The target was galactose mutarotase from Euechinoidea.

Target sequence: MPQQPKNHVEQVCLARRLESSVTVNLLGAAVTSLTMNGVERLFLSKSTVLNNKTPIRSGIPVLLSEDPEHAFFRTSQWILVEQNKYPNGDVNASFVLEDNENTRKQWDQKFKATLKISLKKKEITFDYIIENKDSKPFTCAPMLQNHFLVDDVTNTSVLGLQDADSSDEVNGFF

Starting minibinder sequence: MLSAILLELKNGSKAKISLSADNKKRQISLENGVFEYSSKKNEVKFSIKEIILVKDPVKLTFKIIFED

All structures and binding effects described here were predicted by computation, and none was measured experimentally.

## Design 1: V54N

In the starting binder, the initial reference, V54 of strand 4 lay against target I130, N132 and F138 and paired with the F138 backbone. The V54N variant was predicted to be an impaired binder. The pose shifted, and asparagine kept a backbone hydrogen bond to target N132 but packed only against P137. A polar amide probably suited this largely hydrophobic site poorly.

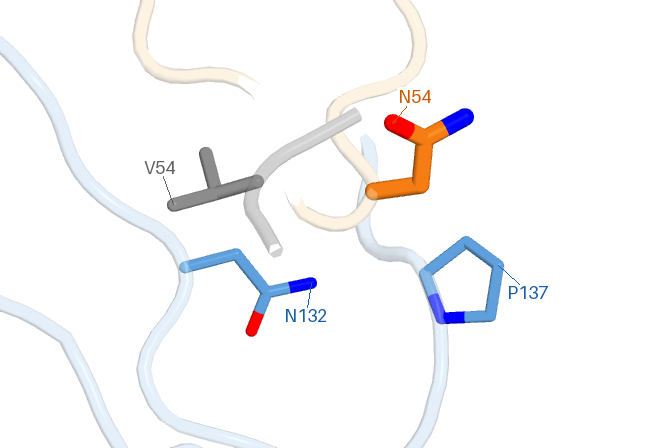
V54N near target N132 and P137, with the old side chain gray, the new one orange and target residues blue. These views use one predicted model apiece and draw its polar contacts as dashes; the text goes by what most predictions agree on, which may be fewer bonds.

## Design 2: E50L

Binder E50, in strand 4, only grazed target C140, A141 and P142. The prediction for E50L was essentially unchanged binding, and the swap was not kept. Leucine remained just as peripheral, which may explain why its hydrophobicity added nothing.

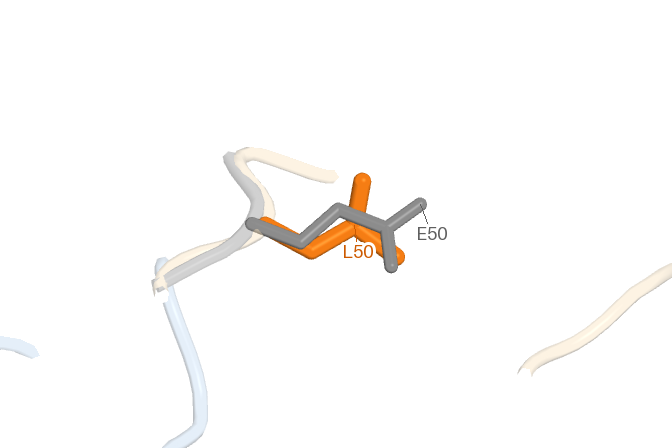
E50L, with no target residue near enough to be drawn.

## Design 3: E31M/N42G

Binder E31, in strand 3, had no stable target contact, whereas loop residue N42 hydrogen-bonded to the target V150 backbone through both main chain and side chain. Modelled target engagement fell relative to the reference. M31 remained uninvolved, and G42 paired with target F148 in a shifted pose. Flexible glycine may have loosened the loop, although neither swap was tested alone.

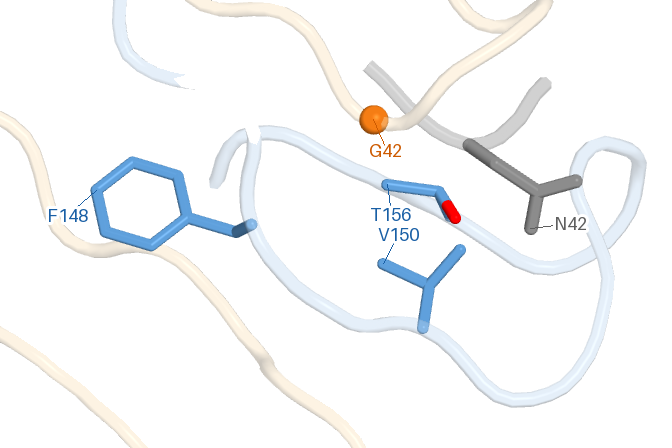
N42G with target F148, V150 and T156.

## Design 4: V44L/E50I

In strand 4, binder V44 paired with the target F148 backbone and touched V150, while E50 skirted target C140 to P142. This variant was predicted to be a stronger binder and became the reference. L44 retained the pairing, I50 stayed peripheral, and a shift in pose joined binder L6 to the target L159 backbone. The larger leucine or the strand-favoring isoleucine might have reseated the binder, but their contributions were not separated.

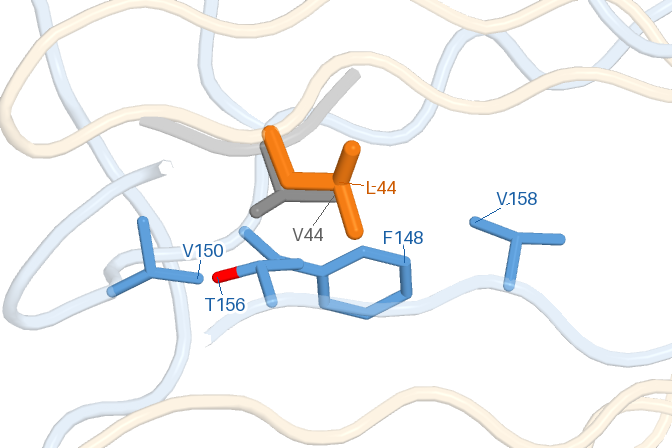
V44L with target F148, V150, T156 and V158.

## Design 5: I51T

Binder I51, also in strand 4, made only glancing contact with target T139, C140 and A141. The computed verdict on I51T was beneficial, and it was carried into the reference. Threonine touched the same residues just as lightly, so the contacts did not explain the gain. It may have preserved the strand preference of a β-branched residue while tolerating solvent better.

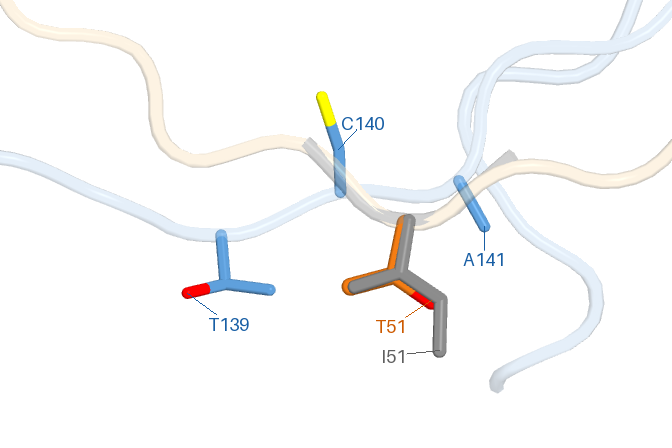
I51T with target T139, C140 and A141.

## Design 6: K49E

Binder K49, in strand 4, formed a salt bridge with target E66 and rested on M143. The K49E variant was predicted to be a severely impaired binder. Glutamate packed against target A141 and M143 but placed its negative charge near E66, probably turning attraction into repulsion.

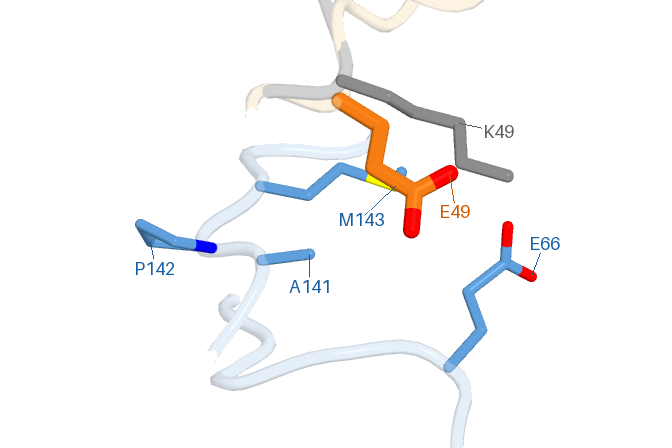
K49E with target E66, A141, P142 and M143.

## Design 7: V54P

Binder V54 contacted target I130 and F138, and its backbone bonded to N132 and F138. The prediction for V54P was reduced binding. The pose moved, leaving proline against target D134 to P137 without either bond. Proline lacks an amide hydrogen and likely interrupted the strand pairing.

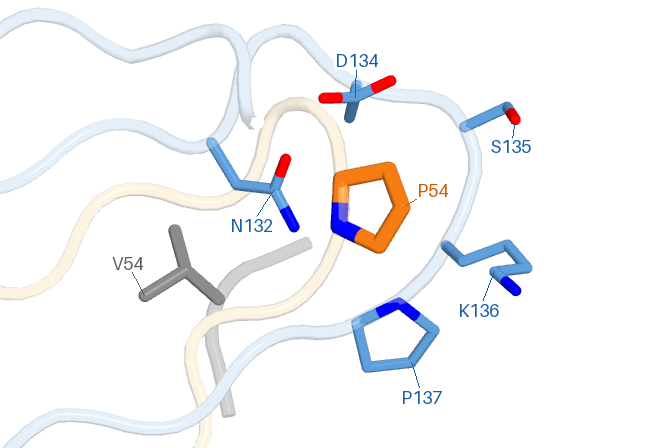
V54P with target N132 and D134 to P137.

## Design 8: L44V/I50E

These swaps restored two starting residues while keeping T51. Binder L44 had paired with target F148 and touched V150, and I50 had brushed target C140 to P142. Modelled engagement dropped far below that of the reference. V44 added contact with target T156 and E50 stayed peripheral, but the pose shifted, and binder L7 and K10 lost contacts along target F148 to V150. Together, L44 and I50 thus appeared to help position strand 1.

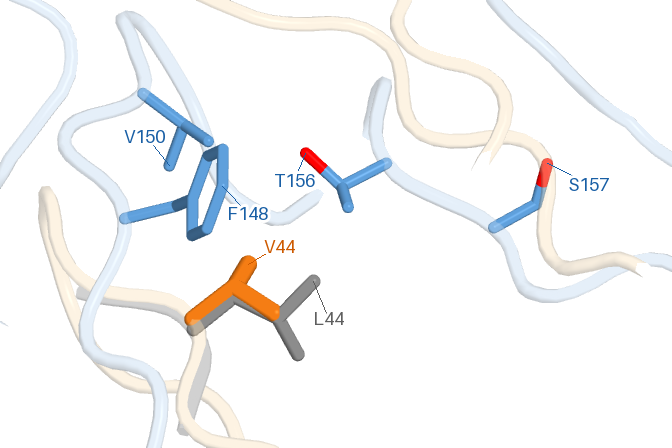
L44V with target F148, V150, T156 and S157.

## Design 9: L6E/I64N

Binder L6, in strand 1, lay on target L159, and binder I64, in strand 5, sat against target I124 and F148. This variant was expected to bind much more weakly than the reference. In the altered pose, E6 had no steady contact, while N64 gained a hydrogen bond to target N146 but stopped packing against I124. Either polar replacement could have been costly on these hydrophobic surfaces.

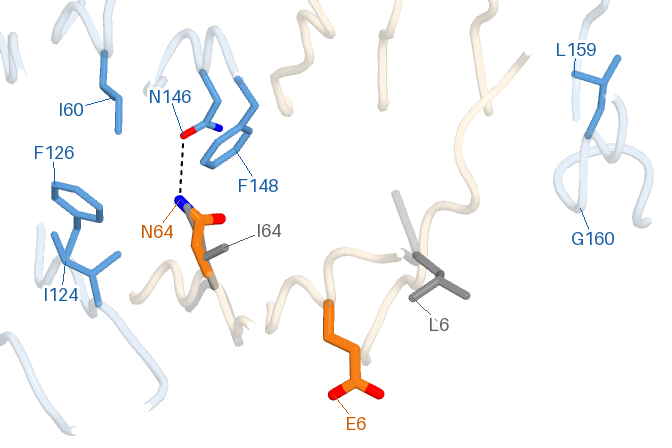
L6E/I64N with target residues including I124, N146, F148 and L159.

## Design 10: L2Y/E67K

Near the binder's termini, L2 made a backbone hydrogen bond to target E169, and E67 had no lasting contact. The pair of swaps was computed to be detrimental. Y2 settled on target T156, while K67 remained free. Strand 1 appeared to slip, since binder S3 and I5 bonded to target S157 as binder L7 and L9 left target F148.

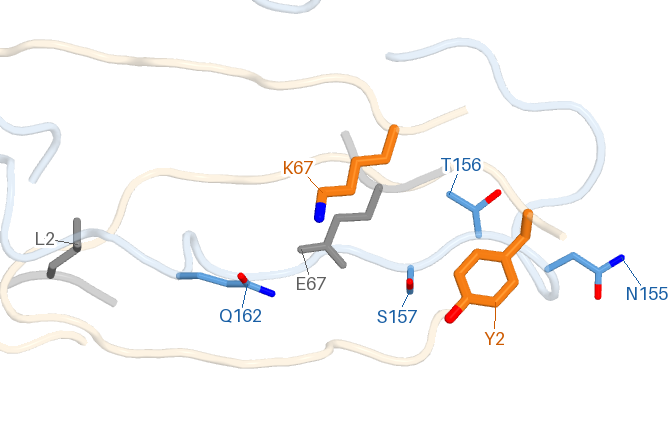
L2Y/E67K with target N155, T156, S157 and Q162.

## Design 11: F35Y/F46N

Binder F35, in strand 3, touched target F174, while binder F46, in strand 4, paired with target N146 and leaned on F148. The predicted verdict was a greatly impaired binder. Y35 lost steady contact, and N46 bonded instead to target V150 and D151. This suggested that strand 4 had slid out of register, though neither swap could be blamed alone.

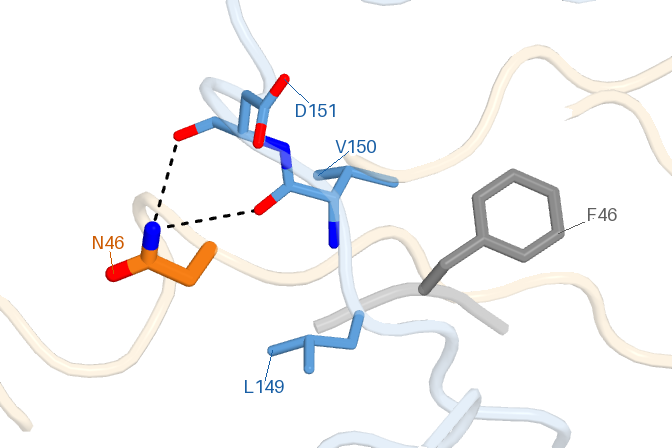
F46N with target L149, V150 and D151.

## Design 12: E8Y/F35V

Binder E8, in strand 1, scarcely reached target V150 and S157, and binder F35 rested on target F174. The swaps were predicted to leave binding about the same and were not retained. Y8 packed against target S157, while V35 met target L161 and A164 and paired with D165. These contacts may have offset the loss of the phenyl ring.

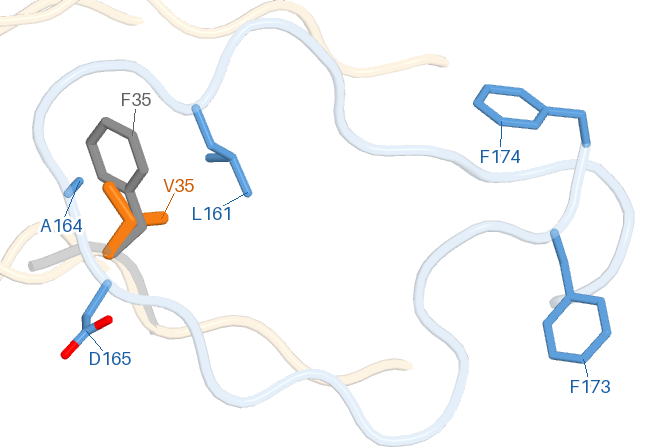
F35V with target L161, A164, D165, F173 and F174.

## Design 13: Y37F/V54L

Binder Y37, in strand 3, touched target V158, and binder V54 sat against target I130 and F138. Computed engagement was reduced relative to the reference. Both positions kept their contacts, with F37 adding target G172 and L54 adding packing against target N132 and C140. The contacts did not explain the decline, although the lost hydroxyl or β-branching might have mattered.

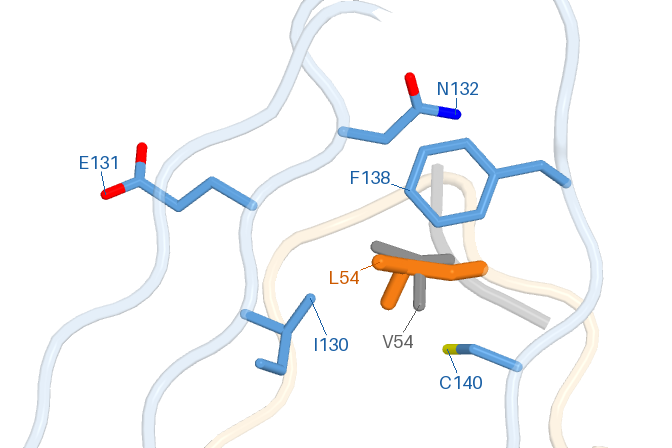
V54L with target I130, E131, N132, F138 and C140.

## Design 14: N42H/S47F

Binder N42 bonded to the target V150 backbone, and binder S47, in strand 4, lightly touched target M143 to Q145. As a variant of the reference, this design was a weaker predicted binder. H42 added a bond to target D151, and F47 packed against target M143 and Q145. However, the pose shifted and binder L9 and K10 lost contacts with target F148 and L149, perhaps outweighing the local gains.

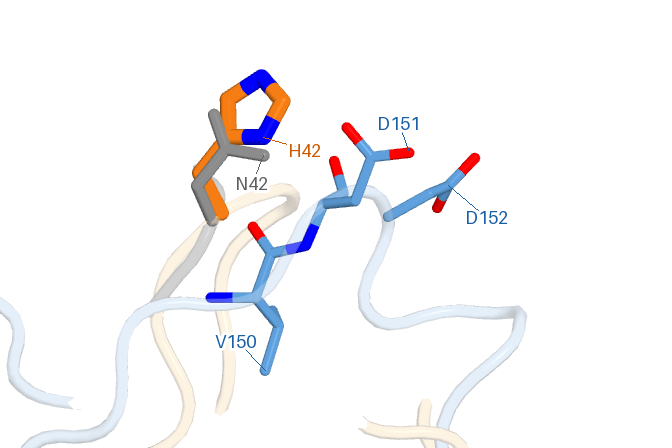
N42H with target V150, D151 and D152.

## Design 15: I64L

Binder I64 paired with the target I124 backbone and nestled against I124 and F148. The computed verdict on I64L was strongly detrimental. Leucine kept those contacts and added target F126, but binder L9 left target F148 and binder K10 left target L149. The different branching may have disturbed the packing shared with strand 1.

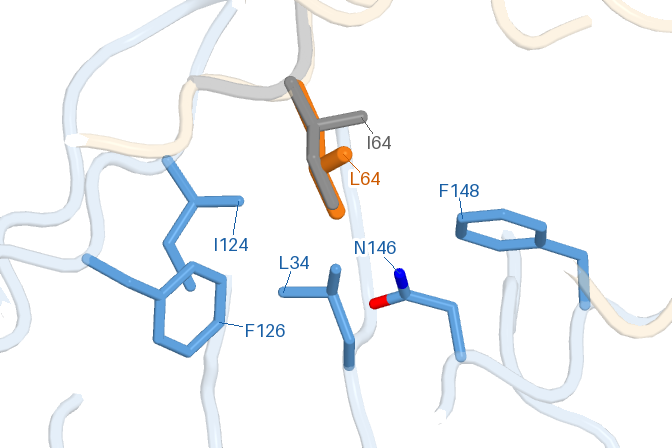
I64L with target L34, I124, F126, N146 and F148.

## Design 16: E43I/I48Y

In strand 4, binder E43 touched target F43, and binder I48 only skimmed target P142 and M143. This variant was predicted to be an improved binder and became the reference. I43 packed against target F43 and H147, while Y48 reached target F174. Both side chains plausibly suited these aromatic partners, but the gain could be assigned only to the pair.

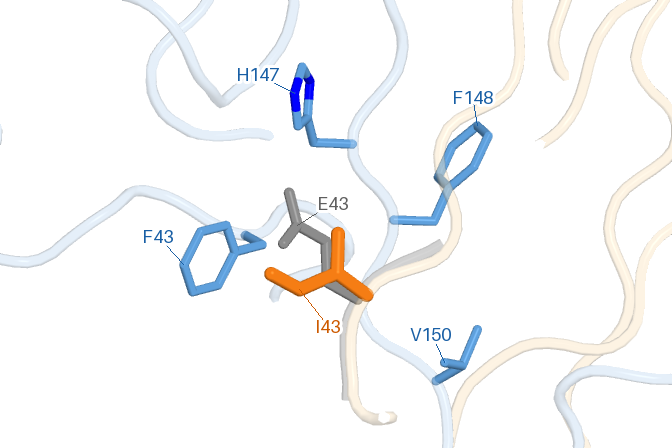
E43I with target F43, H147, F148 and V150.

## Design 17: F35L/V54P

Binder F35 now touched target V158 and V170, while binder V54 lay against target I130 to N132 and paired with F138. The prediction was sharply reduced binding. The pose changed, with L35 meeting target L161 and F174 and P54 lying along target N132 and D134 to P137. As in design 7, proline probably broke the strand pairing, although F35L may have contributed.

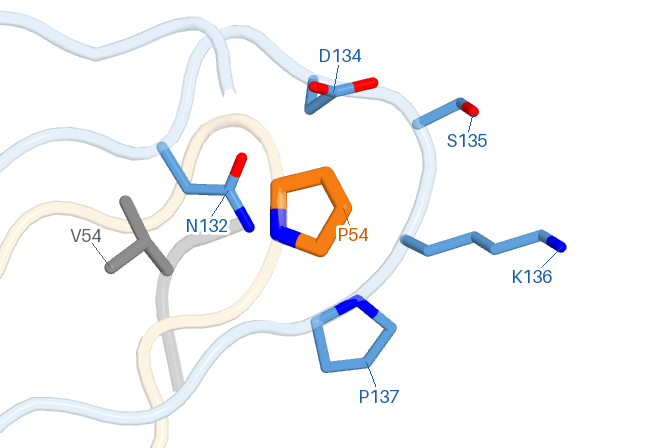
V54P with target N132 and D134 to P137.

## What the predictions favored

The best design was design 16, which carried E43I/V44L/I48Y/E50I/I51T. It was predicted to bind far better than the start, with a confidently modelled interface.

Final binder sequence: MLSAILLELKNGSKAKISLSADNKKRQISLENGVFEYSSKKNILKFSYKITILVKDPVKLTFKIIFED

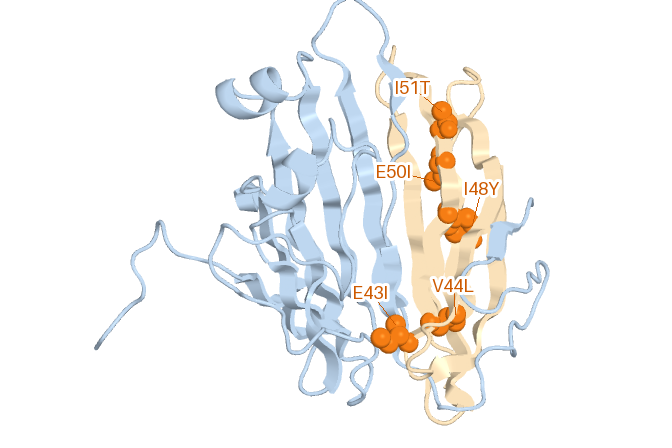
The final complex, with the target pale blue, the binder pale orange and side chains that differ from the start as orange spheres.

The predictions favored a binder that paired strands 1, 4 and 5 with the target backbone and supported that pairing with closely fitted hydrophobic side chains. On the binder, this meant valine at 54 against target I130 and F138, and isoleucine at 64 beside target F148, which binder L7 and L9 also covered. Binder L44 with I50, and I43 with Y48, were favored as pairs, as was a small polar threonine at the peripheral position 51. Retaining binder L6, N42 and F46 also appeared preferable, though only double swaps tested them.

The predictions disfavored glutamate in place of binder K49 near target E66, asparagine or proline at binder position 54, and even the conservative leucine at 64. Extra local contacts generally did not help when they came at the cost of strand 1's hold on target F148 and L149.